User: The target is a bacterial DUF4377 domain-containing protein.

Target sequence: MTVHAMPYVLRKIIIADHQVDCVGVAPQSCLLTKPAEQANADWEYRYSGIEGFDFEPNYEYTLLIKNTPISNPPADASSIHSTLIKVIEKQKTKS

Starting minibinder: SLEELLSKMFAGEPMTEEDMIMLVLVMTRAERMLKNGVDSKKVKRMLRRFRRELEREQRQAMQ

Predicted starting complex, target first:
């Protein structure tokens, strides 16, 4: 494996305990995420999935994910593929 | 292990994906210590050093 062939970036993100209705190519559900380093930031809509991550409502997550570029992404799709590396924290929230 | 990671960083050896994951997890623990009120200049200095190394390594990988 060479560095030039398979670049990646590790990111630590927080996932909210609920999804929201949103509109990507069509109506869908979005995760709500933010950088773990900016815990006081506003939630951002995330339209794409994270490979290996099974969202469960009523839990707030901190995840370590790997982002890799997609060489020829479809025009209406993300240019970044995200893979779950580790669930750093999974905490049940009170409703 | 942390000792092996530090040895590789100081010796300038290539960092594997597993090494980089370990670096992020160690940094996460250090950040939690500081957030929980541990007031250590050594931990703060170490965290700044690790952030610079992580950014440098990921910048090189993306080029």
């Amino acid at each position: 494996m060479t560095v030039h062939a398979m670049p990646y970036v590790l990111r630590k993100i927080i996932i909210a305990d609920h999804q929201v209705d949103c509109v990507g190519v069509a109506p869908q559900s979005c995760l709500l995420t933010k950088p773990a380093e900016q815990a006081n930031a506003d939630w951002e809509y995330r339209y794409s999935g994270i490979e290996g991550f099974d969202f469960e409502p009523n839990y707030e997550y901190t995840l370590l994910i790997k982002n890799t570029p997609i060489s020829n992404p479809p025009a209406d799709a993300s240019s970044i593929h995200s893979t779950l590396i580790k669930v750093i924290e999974k905490q049940k929230t009170k409703s | 292990s942390l000792e092996e990671l530090l040895s590789k960083m100081f010796a300038g050896e290539p960092m594997t994906e597993e090494d980089m994951i370990m670096l992020v997890l160690v940094m996460t623990r250090a950040e939690r210590m500081l957030k929980n009120g541990v007031d250590s200049k050594k931990v703060k200095r170490m965290l700044r050093r690790f952030r610079r190394e992580l950014e440098r390594e990921q910048r090189q990988a993306m080029q």

Model: All structures and effects on binding here are predictions rather than measurements, and they may be mistaken.

User: What do M20Y and V24F do to the binder?

Model: Predicted affinity decreases. Both positions lie in the binder's second helix, where Met20 only grazes the target's Tyr8 and Leu10, and Val24 rests against the target's Leu64. The mutant cannot be placed reliably on the target, so its contacts are unknown. The aromatic rings may be too bulky for this patch, though either edit could be responsible. The starting design remains the baseline.

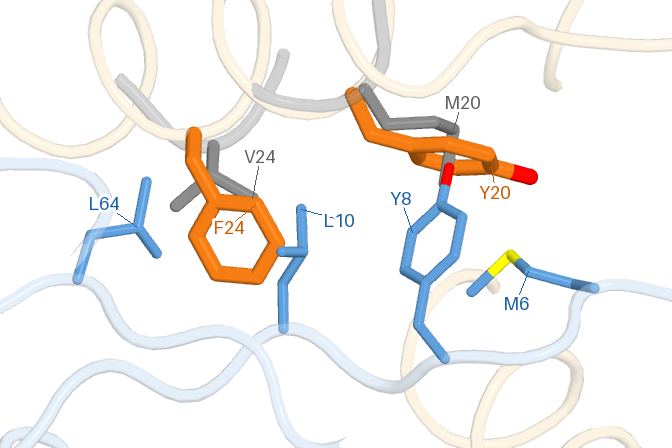
V24F and M20Y, with old side chains in gray, new ones in orange, and the target's Met6, Tyr8, Leu10 and Leu64 in blue. In every panel, a dashed line is a polar contact in that particular model; a bond that most other predictions lack is treated as absent in the text.

User: How about E17Q with Q58F?

Model: This pair is expected to hurt badly. In the baseline, Glu17 in helix 2 lies against the target's Tyr8 and Lys66, forming a salt bridge with the lysine. Gln58 in helix 3 touches the target's Val9 and hydrogen bonds to the backbone of its Leu10. The mutant has no dependable binding mode. Glutamine lacks the charge for that bridge and a phenylalanine side chain cannot make that hydrogen bond, so either loss might matter. Neither edit is kept.

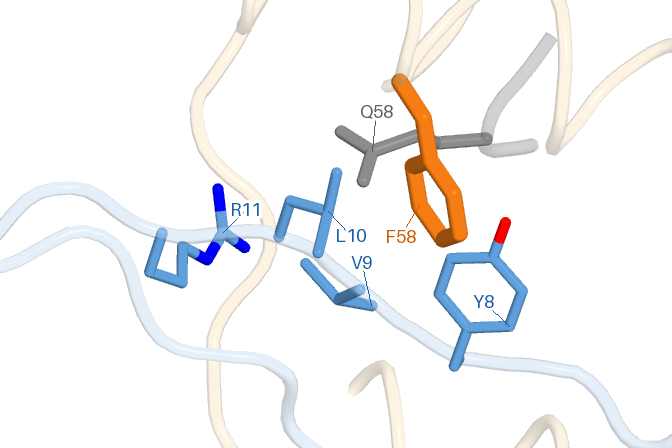
Q58F beside the target's Tyr8, Val9, Leu10 and Arg11.

User: What happens with L25K alone?

Model: Predicted affinity decreases sharply. The binder's Leu25, in helix 2, sits against the target's Lys86 and Ile88, and with lysine there the binder's placement becomes uncertain. Leucine suits both isoleucine and the hydrocarbon stem of a lysine, whereas the edit probably brings a positive charge into a greasy contact beside another positive charge. Leu25 stays.

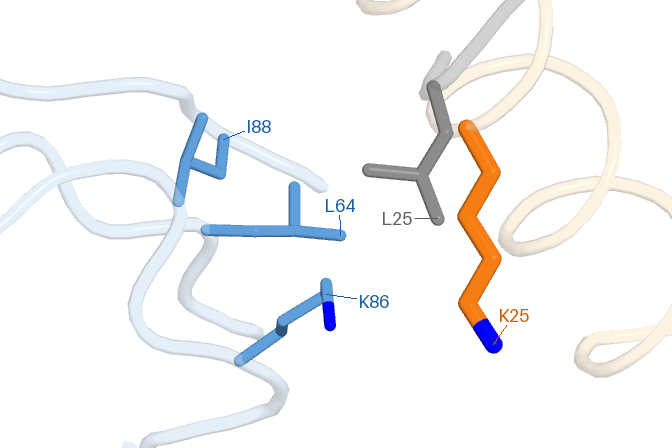
L25K with the target's Leu64, Lys86 and Ile88.

User: And I21W?

Model: It is expected to hurt a great deal. Ile21, one turn from Leu25 on the binder's helix 2, makes a hydrophobic contact with the target's Ile85. No trustworthy complex emerges with tryptophan. Its large, rigid ring plausibly keeps the helix from settling onto the target's strands, and the edit is dropped.

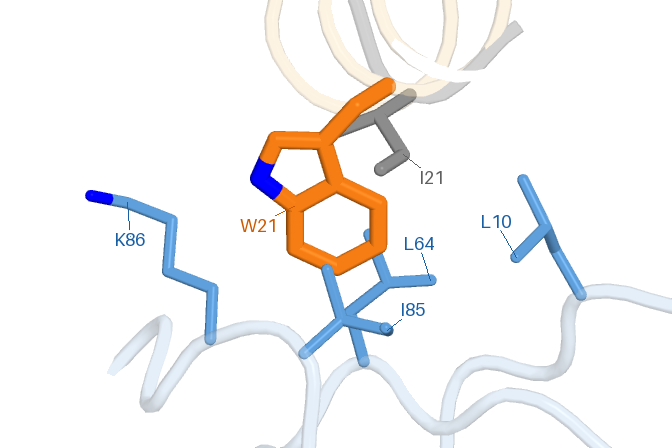
I21W, laid onto the baseline's pose, near the target's Leu10, Leu64, Ile85 and Lys86.

User: What about V24M together with T28L?

Model: There is a large decrease in predicted affinity. Along the baseline's helix 2, Val24 meets the target's Leu64 and Thr28 hydrogen bonds to the target's Lys12. The mutant's contacts cannot be read with confidence. Leucine has no hydroxyl to offer the lysine, and methionine may be too long for valine's space, but these effects cannot be separated. The baseline stands.

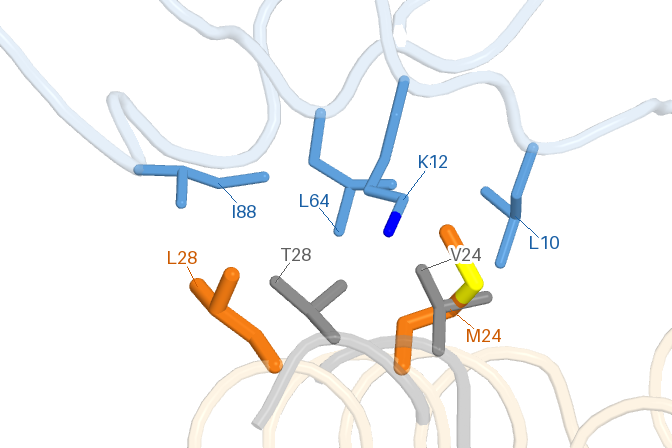
V24M and T28L among the target's Leu10, Lys12, Leu64 and Ile88.

User: How does I21A fare?

Model: Predicted affinity decreases steeply. Alanine removes most of the binder side chain that reaches the target's Ile85, and the mutant has no well-defined position on the target. Taken with I21W, this suggests that the site needs a hydrophobic group large enough to fill the gap without crowding it. Ile21 is retained.

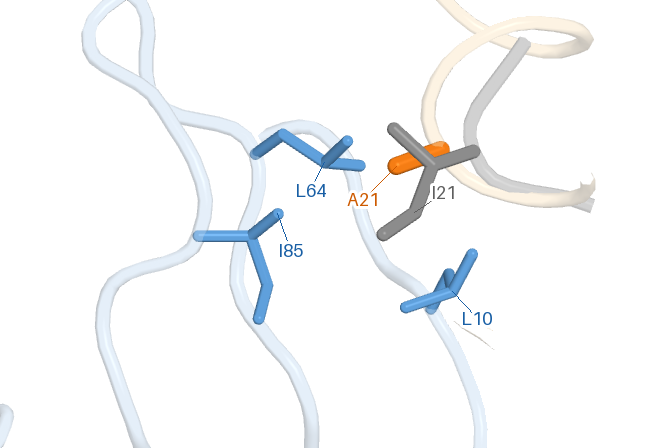
I21A facing the target's Leu10, Leu64 and Ile85.

User: What does T28D do?

Model: This edit is expected to help. The binder's Thr28 offers the target's Lys12 a hydrogen bond, while Asp28 forms a salt bridge with it and nestles against both that lysine and the target's Ile88. The likely benefit is a complementary charge on a side chain that is still short. The mutant becomes the baseline.

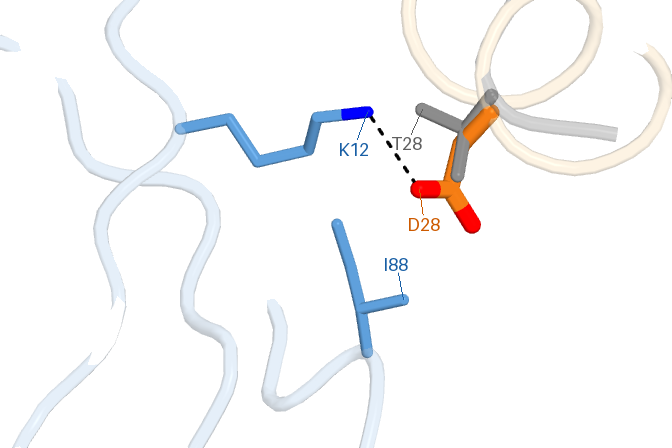
T28D next to the target's Lys12 and Ile88.

User: On that baseline, what do R32M and M62H do?

Model: Together they decrease predicted affinity. The binder's Arg32, in helix 2, has a salt bridge to the target's Glu89, whereas Met32 makes no lasting contact. In helix 3, His62 touches the target's Val9 just as Met62 does. The binder's Leu25 also loses its contact with the target's Ile88. The missing bridge is a reasonable suspect, although the histidine may contribute. Both edits are discarded.

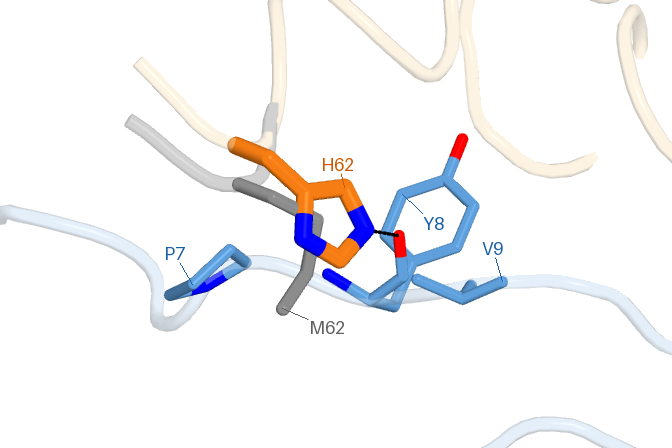
M62H near the target's Pro7, Tyr8 and Val9.

User: What is the effect of E17L and E31S?

Model: They are expected to hurt. The binder's Leu17 still lies against the target's Tyr8 and Lys66, but cannot reproduce Glu17's salt bridge. Farther along helix 2, Glu31 pairs with the target's Lys12, while Ser31 has no stable partner. The binder's Ile21 also loses touch with the target's Leu10. Giving up acids that face lysines probably explains the result, with each edit's share unknown. Both glutamates stay.

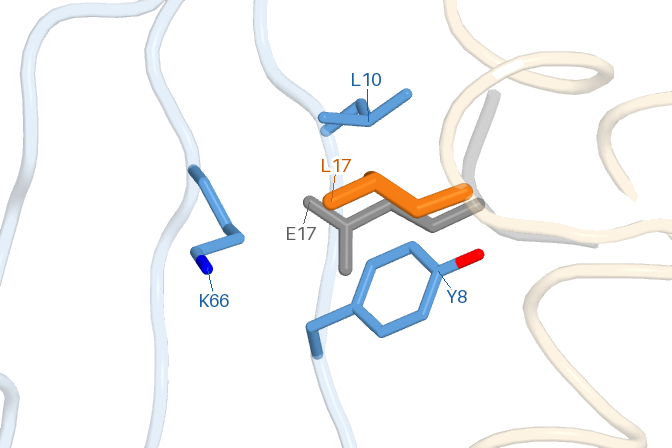
E17L alongside the target's Tyr8, Leu10 and Lys66.

User: And E57Q?

Model: Predicted affinity increases. Glu57, in the binder's helix 3, has no persistent contact with the target, and Gln57 only brushes the target's Met6. Nearby, the binder's Met62 gains contacts with the target's Pro69 and Ile80. Removing the charge may let this end of the helix settle more favorably, since the glutamine's own contact explains little. E57Q joins T28D in the baseline.

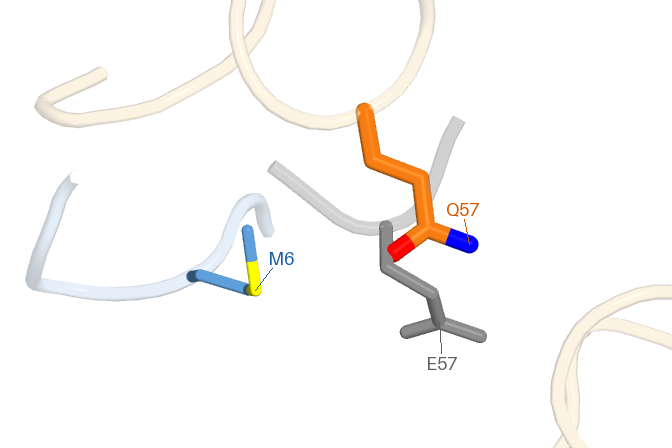
E57Q and the target's Met6.

User: What comes of L54D with A61F?

Model: The combination is expected to help. Both are in the binder's helix 3. Ala61 merely skims the target's Ala5, Met6, Tyr8 and Val9, but Phe61 presses against its Tyr8, Val9, Asn67, Thr68, Pro69 and Ile80. Leu54 has no steady partner, and Asp54 lands near the target's Glu37, a potentially repulsive neighbor.

Other binder contacts shift too. Gln58 now leans on the target's Arg11 but gives up its hydrogen bond to the Leu10 backbone, and Met62 leaves the target's Val9 and Pro69. The ring plausibly covers enough surface to outweigh these costs, though no mutant isolates it. Both edits enter the baseline.

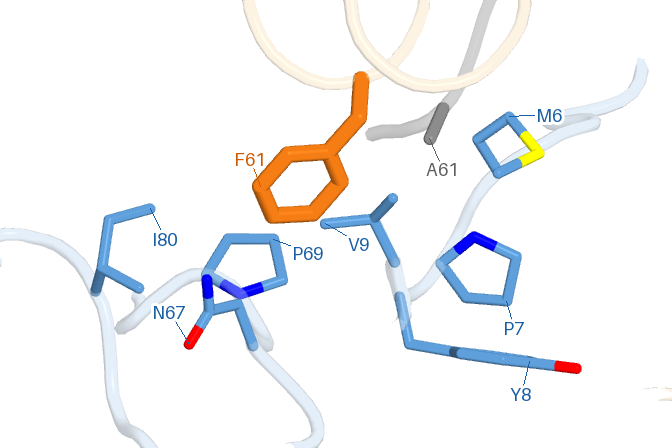
A61F with the target's Met6, Pro7, Tyr8, Val9, Asn67, Pro69 and Ile80.

User: How do E17D and L25F compare with that baseline?

Model: Predicted affinity decreases greatly. The binder's Glu17 bridges to the target's Lys66, and Leu25 now fits among the target's Leu64, Lys86 and Ile88. The mutant yields no reliable arrangement. Aspartate keeps the charge with less reach, and phenylalanine stays hydrophobic with more bulk, so shape may matter at one or both sites. Neither edit carries forward.

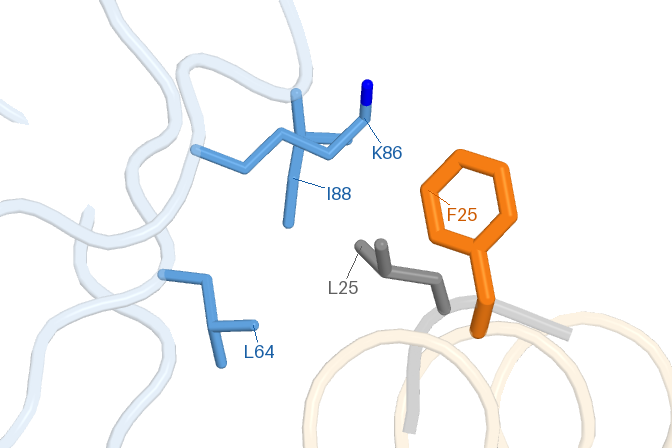
L25F by the target's Leu64, Lys86 and Ile88.

User: What about E17I plus R32Q?

Model: That mutant is expected to hurt. The binder's Ile17 preserves contact with the target's Tyr8 and Lys66 but lacks the salt bridge. Gln32 finds nothing to replace Arg32's pairing with the target's Glu89, and the binder's Asp28 slips off the target's Ile88. As with the mutant containing E17L, nonpolar contact seems unable to make up for lost charge pairs. The baseline is unchanged.

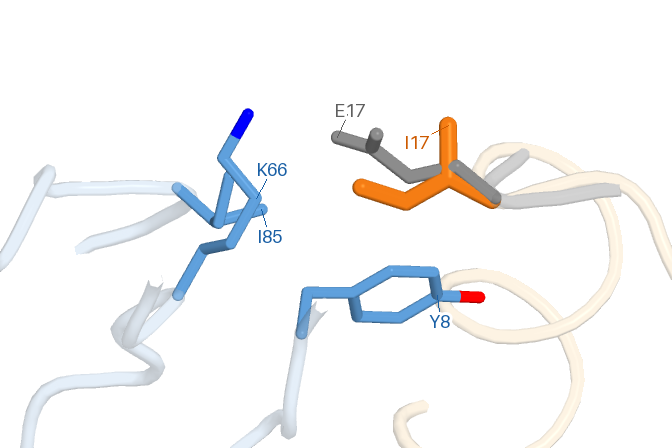
E17I near the target's Tyr8, Lys66 and Ile85.

User: And E17A with L25Q?

Model: A steep decrease in predicted affinity follows, and the binder's position is too uncertain to assign new contacts. Alanine cannot bridge to the target's Lys66 as Glu17 does, and glutamine puts a polar amide where Leu25 meets the target's Leu64 and Ile88. Either could undermine helix 2's hold, so both edits are left behind.

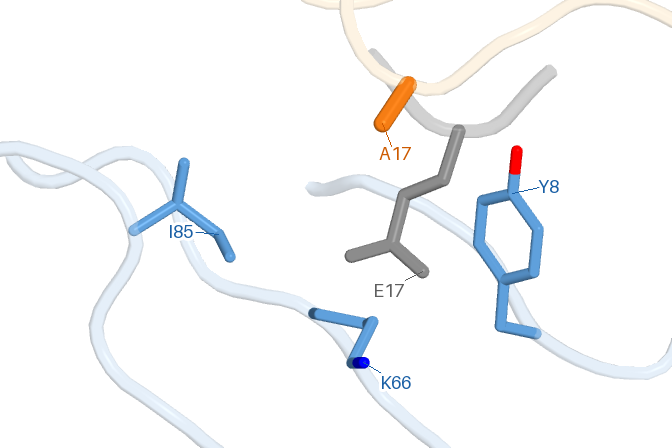
E17A, superimposed on the baseline's pose, with the target's Tyr8, Lys66 and Ile85.

User: What does I21W do on the present baseline?

Model: Again it is expected to hurt severely. The binder's Ile21 here touches the target's Leu10 and Ile85, and tryptophan leaves no convincing docked structure. The edits adopted elsewhere apparently do not make room for the ring. Isoleucine stays.

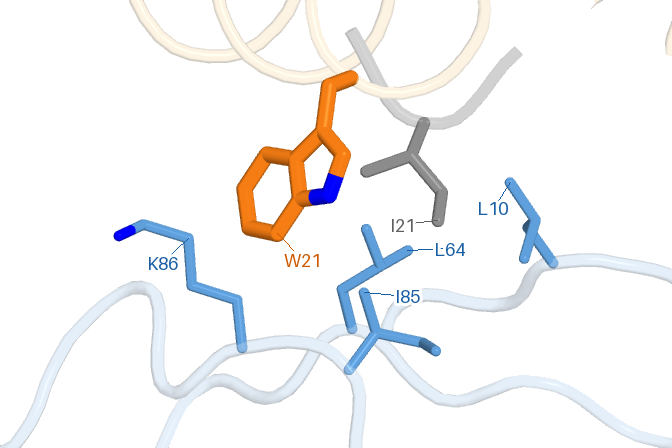
I21W, overlaid on the baseline's pose, beside the target's Leu10, Leu64, Ile85 and Lys86.

User: How about L25K combined with D28V?

Model: Predicted affinity decreases by a wide margin, and the mutant's contacts are unresolved. In the baseline, Leu25 and Asp28 both touch the target's Ile88, and Asp28 pairs with the target's Lys12. Valine cannot keep that salt bridge. L25K alone is strongly unfavorable in the starting design and may suffice here, leaving the cost of D28V unclear. Neither is adopted.

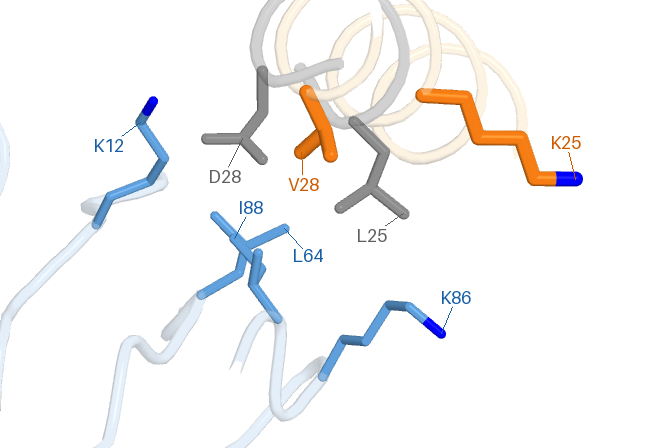
D28V and L25K, placed on the baseline's pose, with the target's Lys12, Leu64, Lys86 and Ile88.

User: What do F10I and E13L do?

Model: They increase predicted affinity. Binder position 10 is in helix 1 and position 13 is in the following loop, and neither contacts the target consistently before or after the change. Elsewhere, the binder's Val24 gains a contact with the target's Leu10. An indirect adjustment of helix 2 is possible, but the contacts do not establish a cause. Both edits are kept.

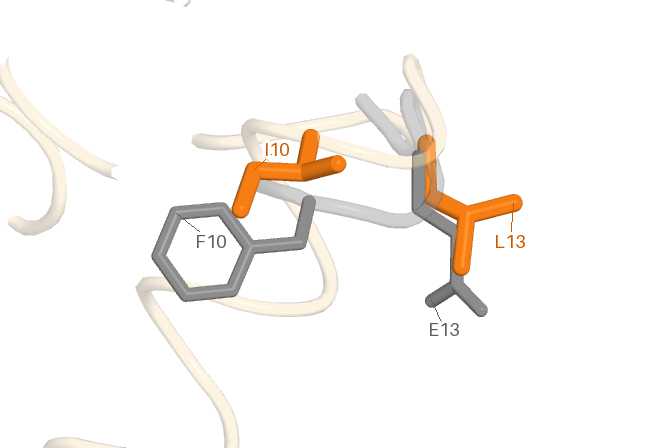
F10I and E13L, with no target residue close enough to be drawn.

User: Which design is best overall?

Model: It is the one carrying F10I, E13L, T28D, L54D, E57Q and A61F. Its predicted affinity is far higher than the starting design's, and its interface is modelled with confidence.

Final sequence: SLEELLSKMIAGLPMTEEDMIMLVLVMDRAERMLKNGVDSKKVKRMLRRFRREDERQQRQFMQ

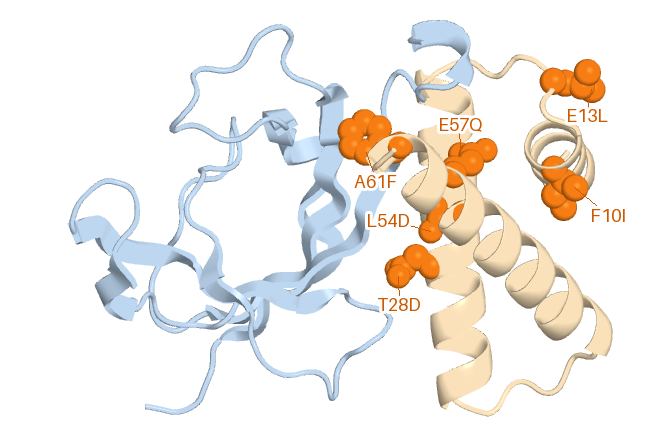
The whole final complex, with the target in pale blue, the binder in pale orange, and side chains that differ from the start as orange spheres.

User: What does this target want from a binder?

Model: The predictions favor a helix with a stripe of moderately sized hydrophobic side chains. The binder's Met20, Ile21, Val24 and Leu25 together cover the target's Leu10, Leu64, Ile85, Lys86 and Ile88. Complementary charges flank the stripe: the binder's Glu17 pairs with the target's Lys66, Asp28 and Glu31 with its Lys12, and Arg32 with its Glu89.

On helix 3, the favored design has an aromatic Phe61 against the target surface around Tyr8, Val9, Pro69 and Ile80, with the binder's Met62 also reaching Ile80. Neutral Gln57 and Gln60 meet the target's Met6. Gln58 lies along the target's Arg11, which in the final model also forms a salt bridge with the binder's Asp54.

The clearest things to avoid in the binder are a tiny or very bulky residue at 21 and lysine at 25. Paired edits also argue, less directly, against enlarging 20 and 24, putting an aromatic or polar residue at 25, shortening Glu17, or removing the charges at 17, 28, 31 and 32.